How does a small protein hold on to a surface made largely of flexible loops and a strand edge? This site, on a bacterial nuclear transport factor 2 family protein, offers proline rings and hydrophobic side chains to cover, alongside backbone groups and charges that need polar partners. The structures and the effect of every mutation are computed predictions, not measurements.

The target: MKLEKEDDSFVEKVQWLVDRALISELLFSFARALDTKDVVGYIDNYTQDAILELPDPASKSGAAITIHRNEMEDFLRKGLITGYTATHHISTNHQIVITDDTASSRAYLQAVHVKTNPLDHWDAGGWYDCKHIRTPEGWKFTHVKLTAVWITGEPGSIKPA

The starting minibinder, and first baseline: MKTELEIFLEKVADKSSKELAINFGGVMYEFLALRQGHDPSDKNRTYIITEESQDAFYEELQKARAKQ

In silico complex, binder last:
């Protein structure tokens, strides 16, 4: 049995809706892993050759520091996880473009960081620009780039690398 | 006599790119506060991170590193 032309278009629209939902869940899972200190879950969202790009204050604004997958655990523990009583990474405004087995996205981020002593917080806002690939285990990140836009509240002392 | 900004830049000038990136928020908050004559420990401020502000920090950092 062969499908009508409109049936093929409907199947494609349904596939797009499913893929969009799965990529959005990946973006939520990314944020949730940071707040629950789930380092393994965070890293498992990436392909083996994936990179995380962060703003590099020691370079002109067009350059970034690259964190490879094998560096992510150490970086996350030193930079984010061990310094705060709690964090909330709020992911919203997901923009997703899907082309066959690849995708790109932007997710807006507002991150609240609750300090241990004194018990107060600082916040940062910005977005992640991401690239994705469909794998047998599901959609994964191949590239994540953070852009910081604003900071409110005093973040505190420089932490060791 | 060194300014507070000069003292801050000397402190960060001997830090690696990874140390500065881990502390990006703290580094930029203090830089922007000091350049504007604000107290960097003031918890009631909001700063915008722009390409221009990041390039300004980069240029000051390079000057400070050259003096080390």
């Amino acid at each position: 049995m062969k499908l009508e032309k409109e049936d093929d278009s409907f199947v494609e629209k349904v596939q797009w809706l499913v893929d969009r939902a799965l990529i959005s869940e990946l973006l939520f899972s990314f944020a949730r892993a940071l707040d629950t200190k789930d380092v393994v879950g965070y890293i498992d969202n990436y392909t083996q050759d994936a990179i995380l790009e962060l703003p590099d204050p020691a370079s002109k604004s067009g350059a970034a520091i690259t964190i490879h997958r094998n560096e992510m655990e150490d970086f996350l523990r030193k930079g984010l996880i061990t310094g705060y009583t709690a964090t909330h990474h709020i992911s919203t405004n997901h923009q997703i473009v899907i082309t066959d087995d690849t995708a790109s996205s932007r997710a807006y981020l507002q991150a609240v960081h609750v300090k241990t002593n004194p018990l107060d917080h600082w916040d940062a806002g910005g977005w992640y620009d991401c690239k994705h690939i469909r794998t047998p285990e599901g959609w994964k990140f191949t590239h994540v780039k953070l852009t910081a836009v604003w900071i409110t509240g005093e973040p505190g002392s420089i932490k060791p690398a | 006599m060194k300014t507070e900004l000069e003292i801050f830049l000397e402190k960060v000038a001997d830090k690696s790119s990874k140390e500065l990136a881990i502390n990006f928020g703290g580094v930029m908050y203090e830089f922007l506060a000091l350049r504007q004559g604000h107290d960097p420990s003031d918890k009631n401020r909001t700063y915008i991170i722009t390409e221009e502000s990041q390039d300004a920090f980069y240029e000051e950092l390079q000057k400070a590193r050259a003096k080390q």

What happens with tyrosine in place of Ser17 and asparagine in place of Phe24, both in the binder's second helix? Ser17 grazes target Asp56, Ala58 and Ile65, while Phe24 rests on target Pro55, Pro57 and Ala148. The variant scores far below the baseline, with no reliable placement. Losing an aromatic cover for the prolines is a plausible cause, though tyrosine's bulk could also interfere.

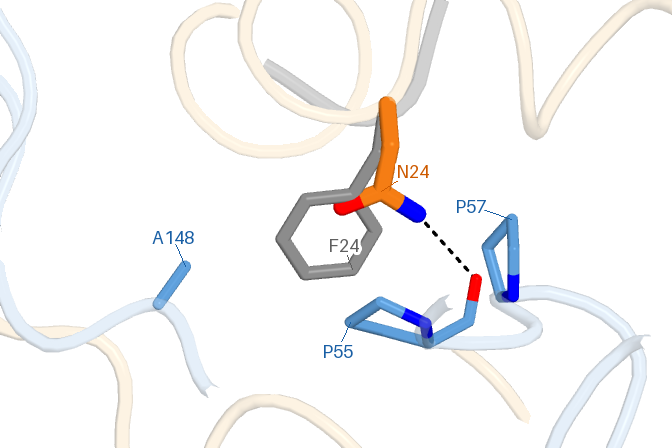
Asparagine in place of Phe24 near target Pro55, Pro57 and Ala148, with the old side chain gray, the new orange and the target blue. In every panel, a dashed line is a polar contact in that particular model; only those that persist from model to model count as bonds in the text.

What about leucine in place of Tyr47 and glutamine in place of Glu51? Tyr47, in the binder's strand, pairs backbones with target Ile151; Glu51, in the third helix, touches target Ser61. The modelled interface deteriorates sharply, leaving the binding position uncertain. Leucine can make the same backbone bond, so the contacts offer no explanation.

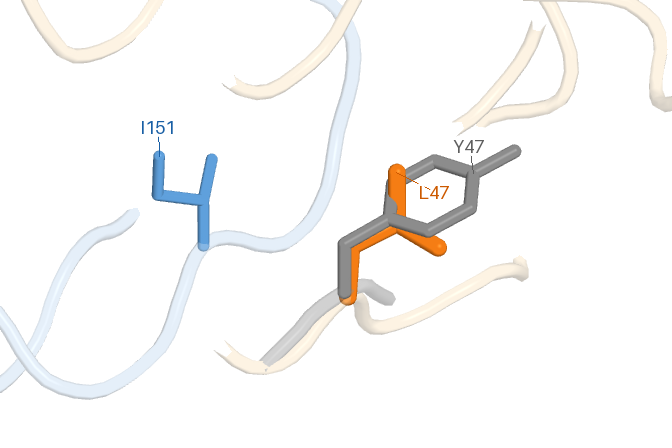
Leucine in place of Tyr47, beside target Ile151.

How does threonine in place of Ala21 fare? This second-helix alanine lies against target Ile65. The design underperforms badly in silico and finds no dependable pose. A branched side chain may be hard to accommodate in this helix as it stands.

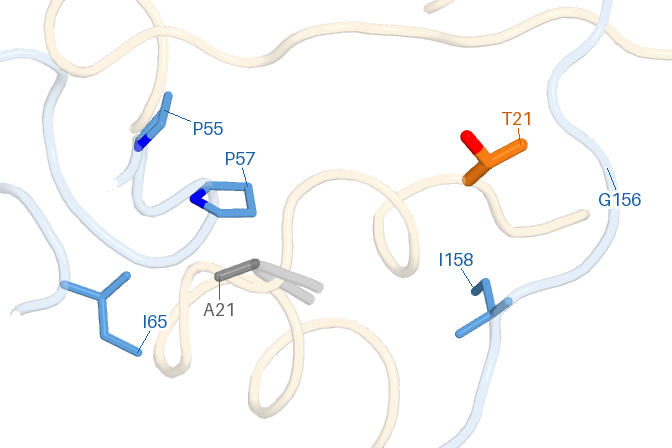
Threonine in place of Ala21, overlaid on the earlier pose near target Pro55, Pro57 and Ile65.

What follows from alanine in place of Gly25 and leucine in place of Phe57? Gly25, in the second helix, skims target Ile151 and Pro155; Phe57, in the third, sits on target Pro57. The modelled interface improves, and both mutations join the baseline. Ala25 packs against target Trp122 and Pro155, Leu57 keeps the proline contact, and binder Ser17 gains a hydrogen bond to target Asp56. The added methyl may fill a gap and steady the helix, but this step cannot divide the credit.

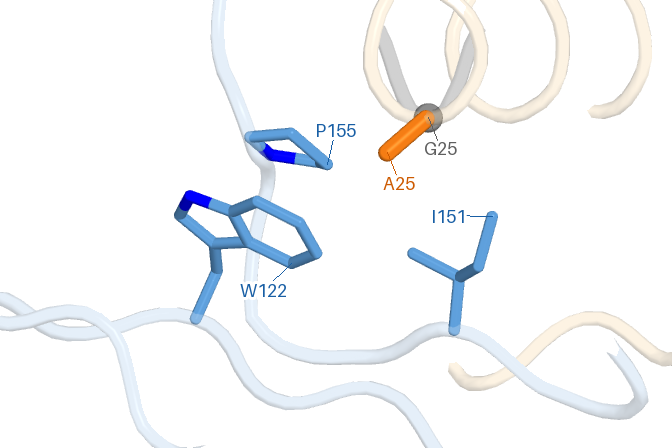
Alanine in place of Gly25, with target Trp122, Ile151 and Pro155.

And alanine in place of Arg45 with methionine in place of Gln54? The loop residue Arg45 hydrogen-bonds through its backbone to target Thr152, and third-helix Gln54 touches target Ser61 and Gly62. The pair scores far below the baseline and cannot be placed reliably. Methionine may suit that polar loop poorly, or alanine may alter the binder's own loop.

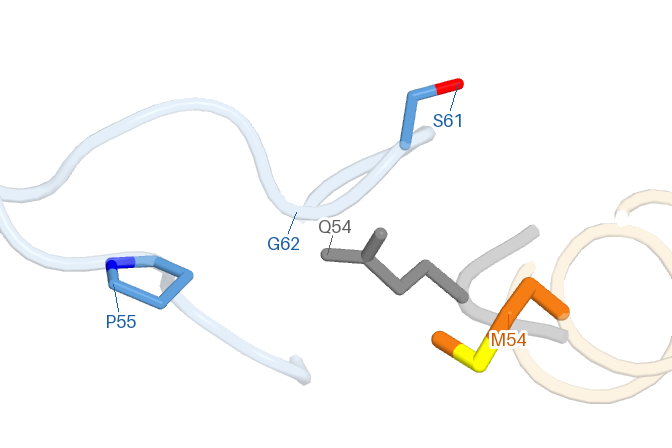
Methionine in place of Gln54, overlaid on the earlier pose near target Pro55, Ser61 and Gly62.

What does the third helix make of lysine in place of Leu57 and methionine in place of Gln62? Leu57 covers target Pro57, whereas Gln62 only brushes target Ala58. The variant underperforms heavily in silico, without a trustworthy pose. A charge at a hydrophobic contact is the likelier culprit.

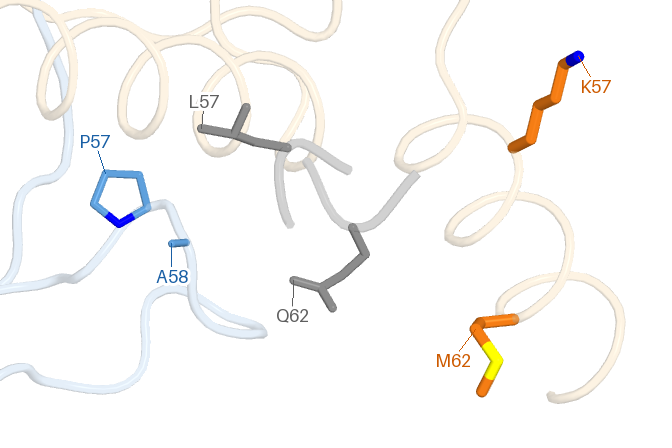
Lysine in place of Leu57 and methionine in place of Gln62, overlaid on the earlier pose by target Pro57 and Ala58.

What comes of glutamate in place of Ile48 and phenylalanine in place of Leu61? Ile48, on the strand, lightly touches target Val149 and Trp150; third-helix Leu61 meets target Ala58. The modelled interface deteriorates severely, and no clear pose emerges. Glutamate favors strands less than isoleucine does, and phenylalanine may crowd its neighbors; either could matter.

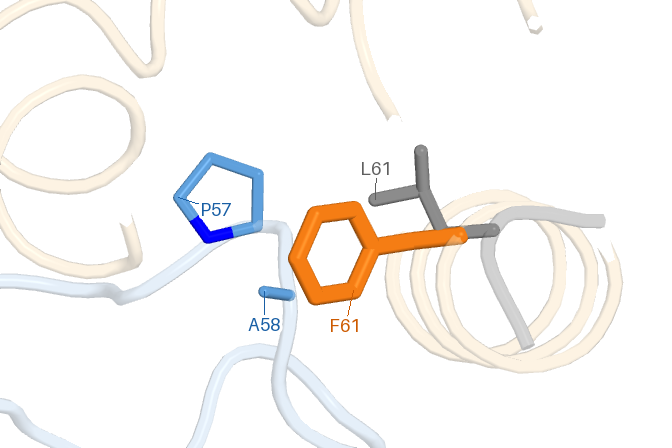
Phenylalanine in place of Leu61, overlaid on the earlier pose near target Pro57 and Ala58.

How does threonine in place of Ala21 fare on the present baseline? The alanine still touches only target Ile65. This time the design outperforms the baseline in silico, and the mutation is carried forward. Thr21 packs against target Leu54, Ile65 and Phe75 and hydrogen-bonds to the backbone of target Pro55, a good match for a side chain with both methyl and hydroxyl. The reversal suggests that it depends on Ala25, Leu57 or both.

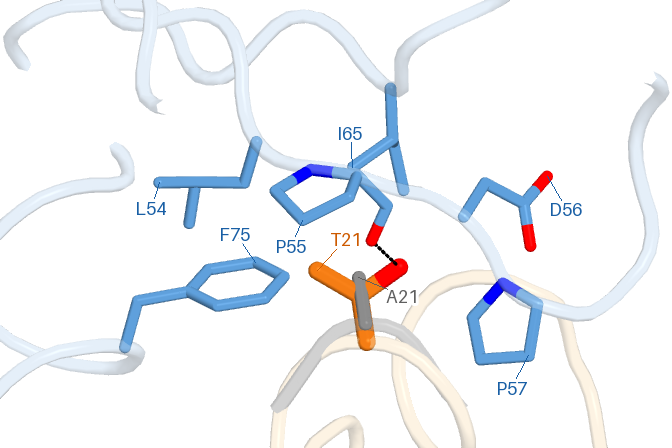
Threonine in place of Ala21, among target Leu54, Pro55, Ile65 and Phe75.

What about leucine in place of Val27 and asparagine in place of Arg45? Second-helix Val27 touches target Pro57 and Ile158; the Arg45 backbone bonds to target Thr152 and Gly153. The result scores below the baseline. Both new residues keep those contacts, but binder Phe24, Gln54 and Leu57 lose target Ala148, Ser61 and Pro57 respectively, perhaps because the longer leucine shifts the packing.

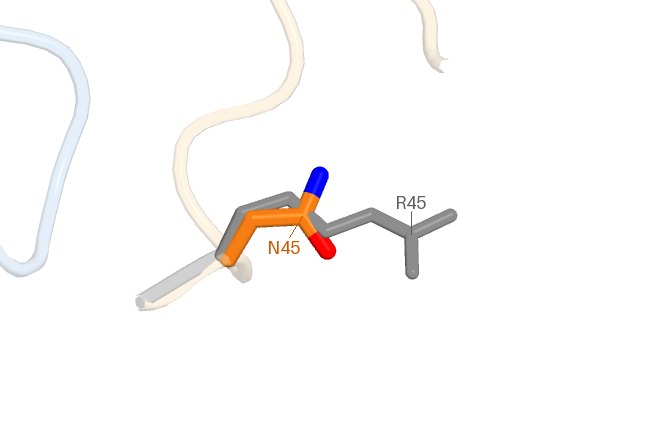
Asparagine in place of Arg45, with no target residue near enough to draw.

What happens with glutamate in place of Ser17 and arginine in place of Lys43? Ser17 hydrogen-bonds to target Asp56; loop residue Lys43 touches target Glu154 and forms a salt bridge with target Asp120. The modelled interface deteriorates. Arginine keeps the bridge and adds target Gly153, but glutamate trades a hydrogen bond for likely repulsion from Asp56.

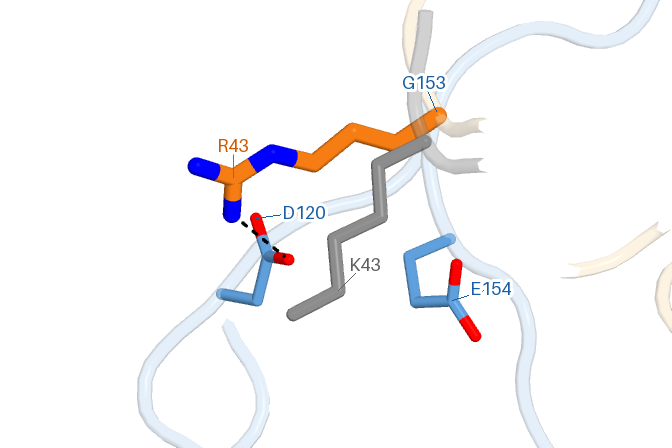
Arginine in place of Lys43, with target Asp120, Gly153 and Glu154.

And arginine in place of Lys43 together with glutamine in place of Lys18? Lys43 bridges to target Asp120, and second-helix Lys18 leans on target Phe75. This combination underperforms in silico. Glutamine retains its contact and arginine adds a bond to the backbone of target His121, but binder Arg45 loses its bond to target Gly153. Extra contacts may come at the expense of existing ones.

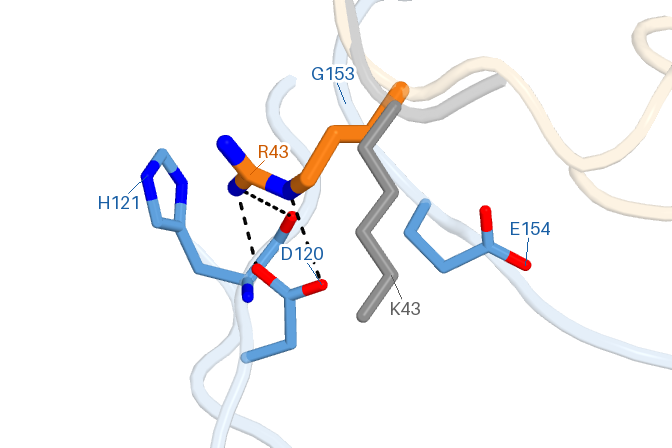
Arginine in place of Lys43, with target Asp120, His121, Gly153 and Glu154.

What is the effect of asparagine in place of Asp14 and glycine in place of Ala25? First-helix Asp14 has no lasting target contact, while Ala25 meets target Trp122 and Pro155. The variant scores far below the baseline. Neither new residue holds a steady contact, and binder Ser17, Lys18 and Thr21 lose interactions too. This fits the idea that Ala25 supports Thr21, though the mutation at 14 may contribute.

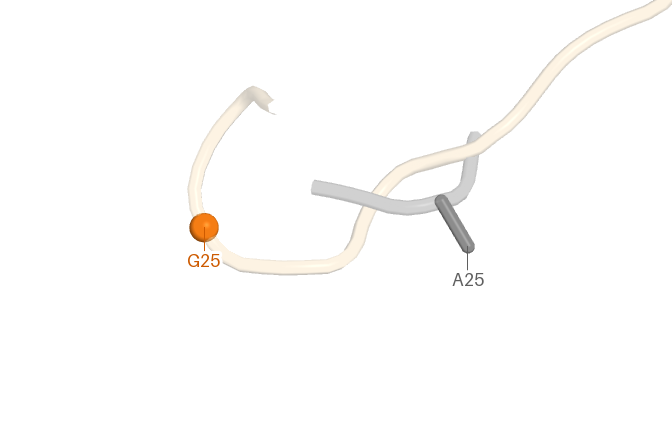
Glycine in place of Ala25, with the old binder overlaid on the new pose and no target residue near enough to draw.

How do leucine in place of Thr21 and histidine in place of Pro40 fare? Thr21 nestles among target Leu54, Ile65 and Phe75 and bonds to target Pro55; loop residue Pro40 grazes target Glu154. The modelled interface deteriorates greatly, with no credible pose. Leucine lacks the hydroxyl, and removing proline may loosen the loop.

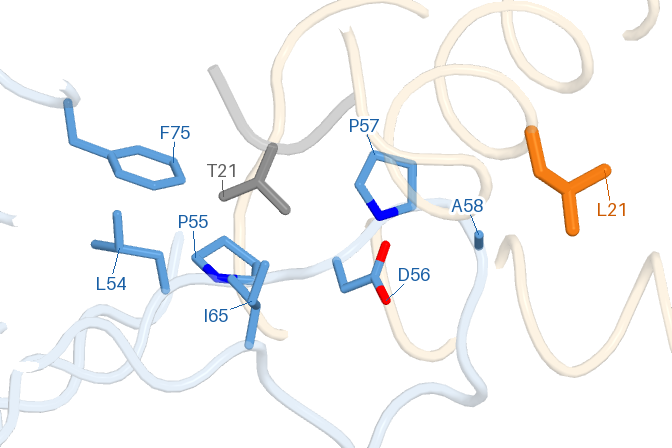
Leucine in place of Thr21, overlaid on the earlier pose near target Leu54, Pro55, Ile65 and Phe75.

What of phenylalanine in place of Tyr29 and glutamate in place of Leu61? Second-helix Tyr29 lies across target Ile151, Gly153, Glu154 and Pro155; Leu61 touches target Ala58. The design falls far below the baseline, its position unresolved. Either the missing hydroxyl or a charge at a nonpolar contact could be responsible.

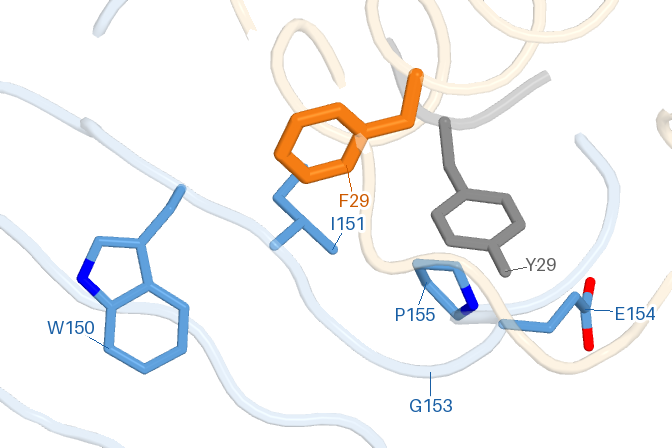
Phenylalanine in place of Tyr29, overlaid on the earlier pose near target Ile151, Gly153, Glu154 and Pro155.

What does leucine in place of Thr21 do alone? Threonine supplies both hydrophobic packing and the bond to target Pro55. The variant underperforms drastically in silico and has no reliable pose. This mutation therefore needs no help from histidine at 40; leucine is probably too large, besides being unable to make the bond.

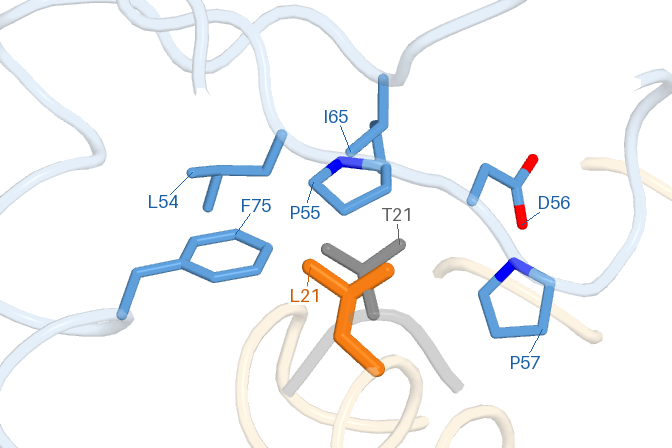
Leucine in place of Thr21, overlaid on the earlier pose by target Leu54, Pro55, Ile65 and Phe75.

What about arginine in place of Lys18 with leucine in place of Val27? Lys18 touches target Phe75, and Val27 touches target Pro57 and Ile158. The pair scores below the baseline. Arginine adds target Ile65 and a salt bridge to target Glu71, and leucine keeps valine's partners. Yet binder Phe24 and Leu57 again lose target Ala148 and Pro57, which casts suspicion on Leu27.

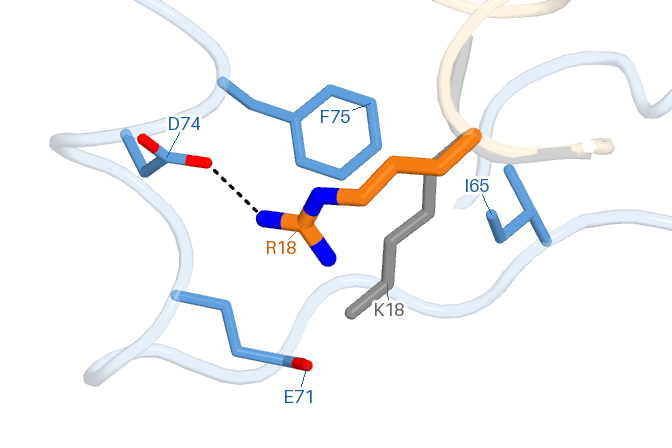
Arginine in place of Lys18, with target Ile65, Glu71, Asp74 and Phe75.

What follows from alanine in place of Thr21 and proline in place of Ala25? Thr21 engages target Leu54, Pro55, Ile65 and Phe75; Ala25 meets target Trp122 and Pro155. The modelled interface deteriorates steeply. Ala21 retains only Ile65, and although Pro25 keeps both partners, it probably distorts the helix: binder Ser17, Lys18 and Phe24 all lose contacts.

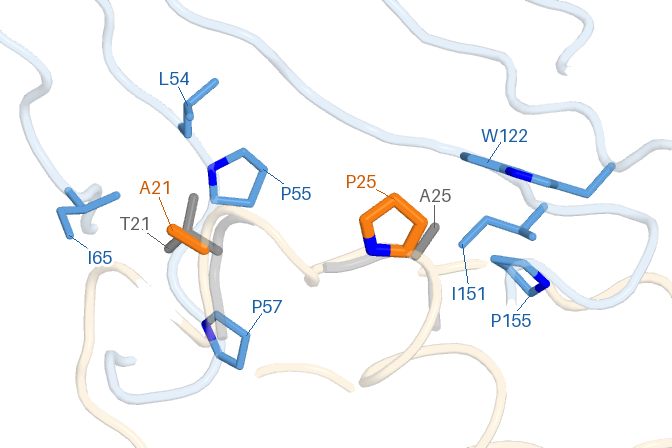
Alanine in place of Thr21 and proline in place of Ala25, with target Pro55, Ile65, Trp122 and Pro155.

How about lysine in place of Arg45 and tryptophan in place of Gln62? Arg45 makes backbone bonds to target Thr152 and Gly153, and Gln62 skims target Ala58. The variant underperforms in silico. Lysine preserves the bonds and tryptophan finds no steady partner, which leaves the decline largely unexplained.

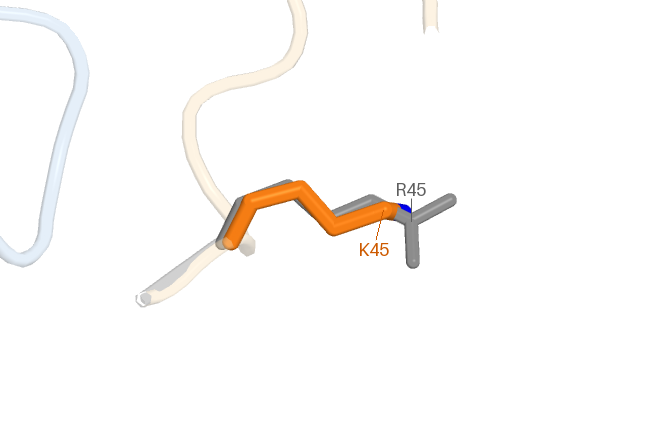
Lysine in place of Arg45, with no target residue near enough to draw.

What does phenylalanine in place of Ile49 do? This strand residue packs against target Ala148, Val149 and Ile151 and pairs backbones with Val149. It scores below the baseline. Phenylalanine keeps all of these, while binder Asn23 and Gln54 gain hydrogen bonds and binder Asn23 and Tyr58 lose packing on target Ile158 and Ala58. The larger ring may nudge the binder out of its closest fit.

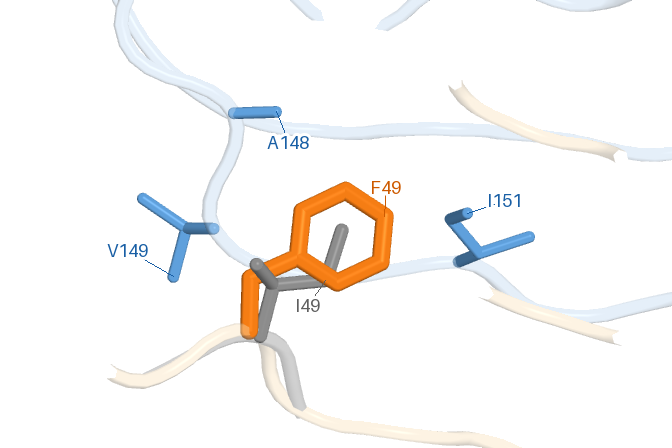
Phenylalanine in place of Ile49, with target Ala148, Val149 and Ile151.

The best design carries Thr21, Ala25 and Leu57. It scores far above the start, with a confidently predicted interface: MKTELEIFLEKVADKSSKELTINFAGVMYEFLALRQGHDPSDKNRTYIITEESQDALYEELQKARAKQ

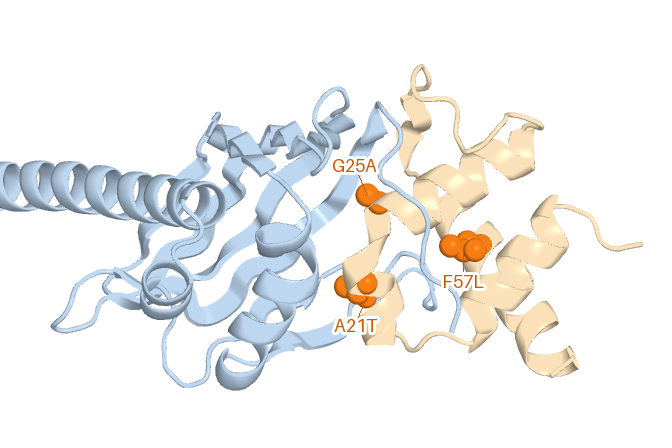
The final complex, target pale blue and binder pale orange, with side chains that differ from the start as orange spheres.

So what does this target want? The predictions favor a closely fitted second helix, with threonine at binder position 21 to pack near target Ile65 and bond to target Pro55, apparently supported by alanine at 25 against target Trp122 and Pro155. Binder Phe24, Val27 and Leu57 give target Pro57 a hydrophobic cover, and binder Tyr29 lies over target Pro155. Binder positions 45, 47 and 49 bond through their backbones along target Val149 to Gly153, with isoleucine preferred to phenylalanine at 49. Binder Ser17 and Lys43 supply polar partners for target Asp56 and Asp120.

The clearest things to avoid are extra bulk at 21 and 49, and threonine at 21 without its supporting mutations. Paired mutations also argue, less firmly, against glycine or proline at 25, leucine at 27, an acid at 17 and charges at 57 or 61.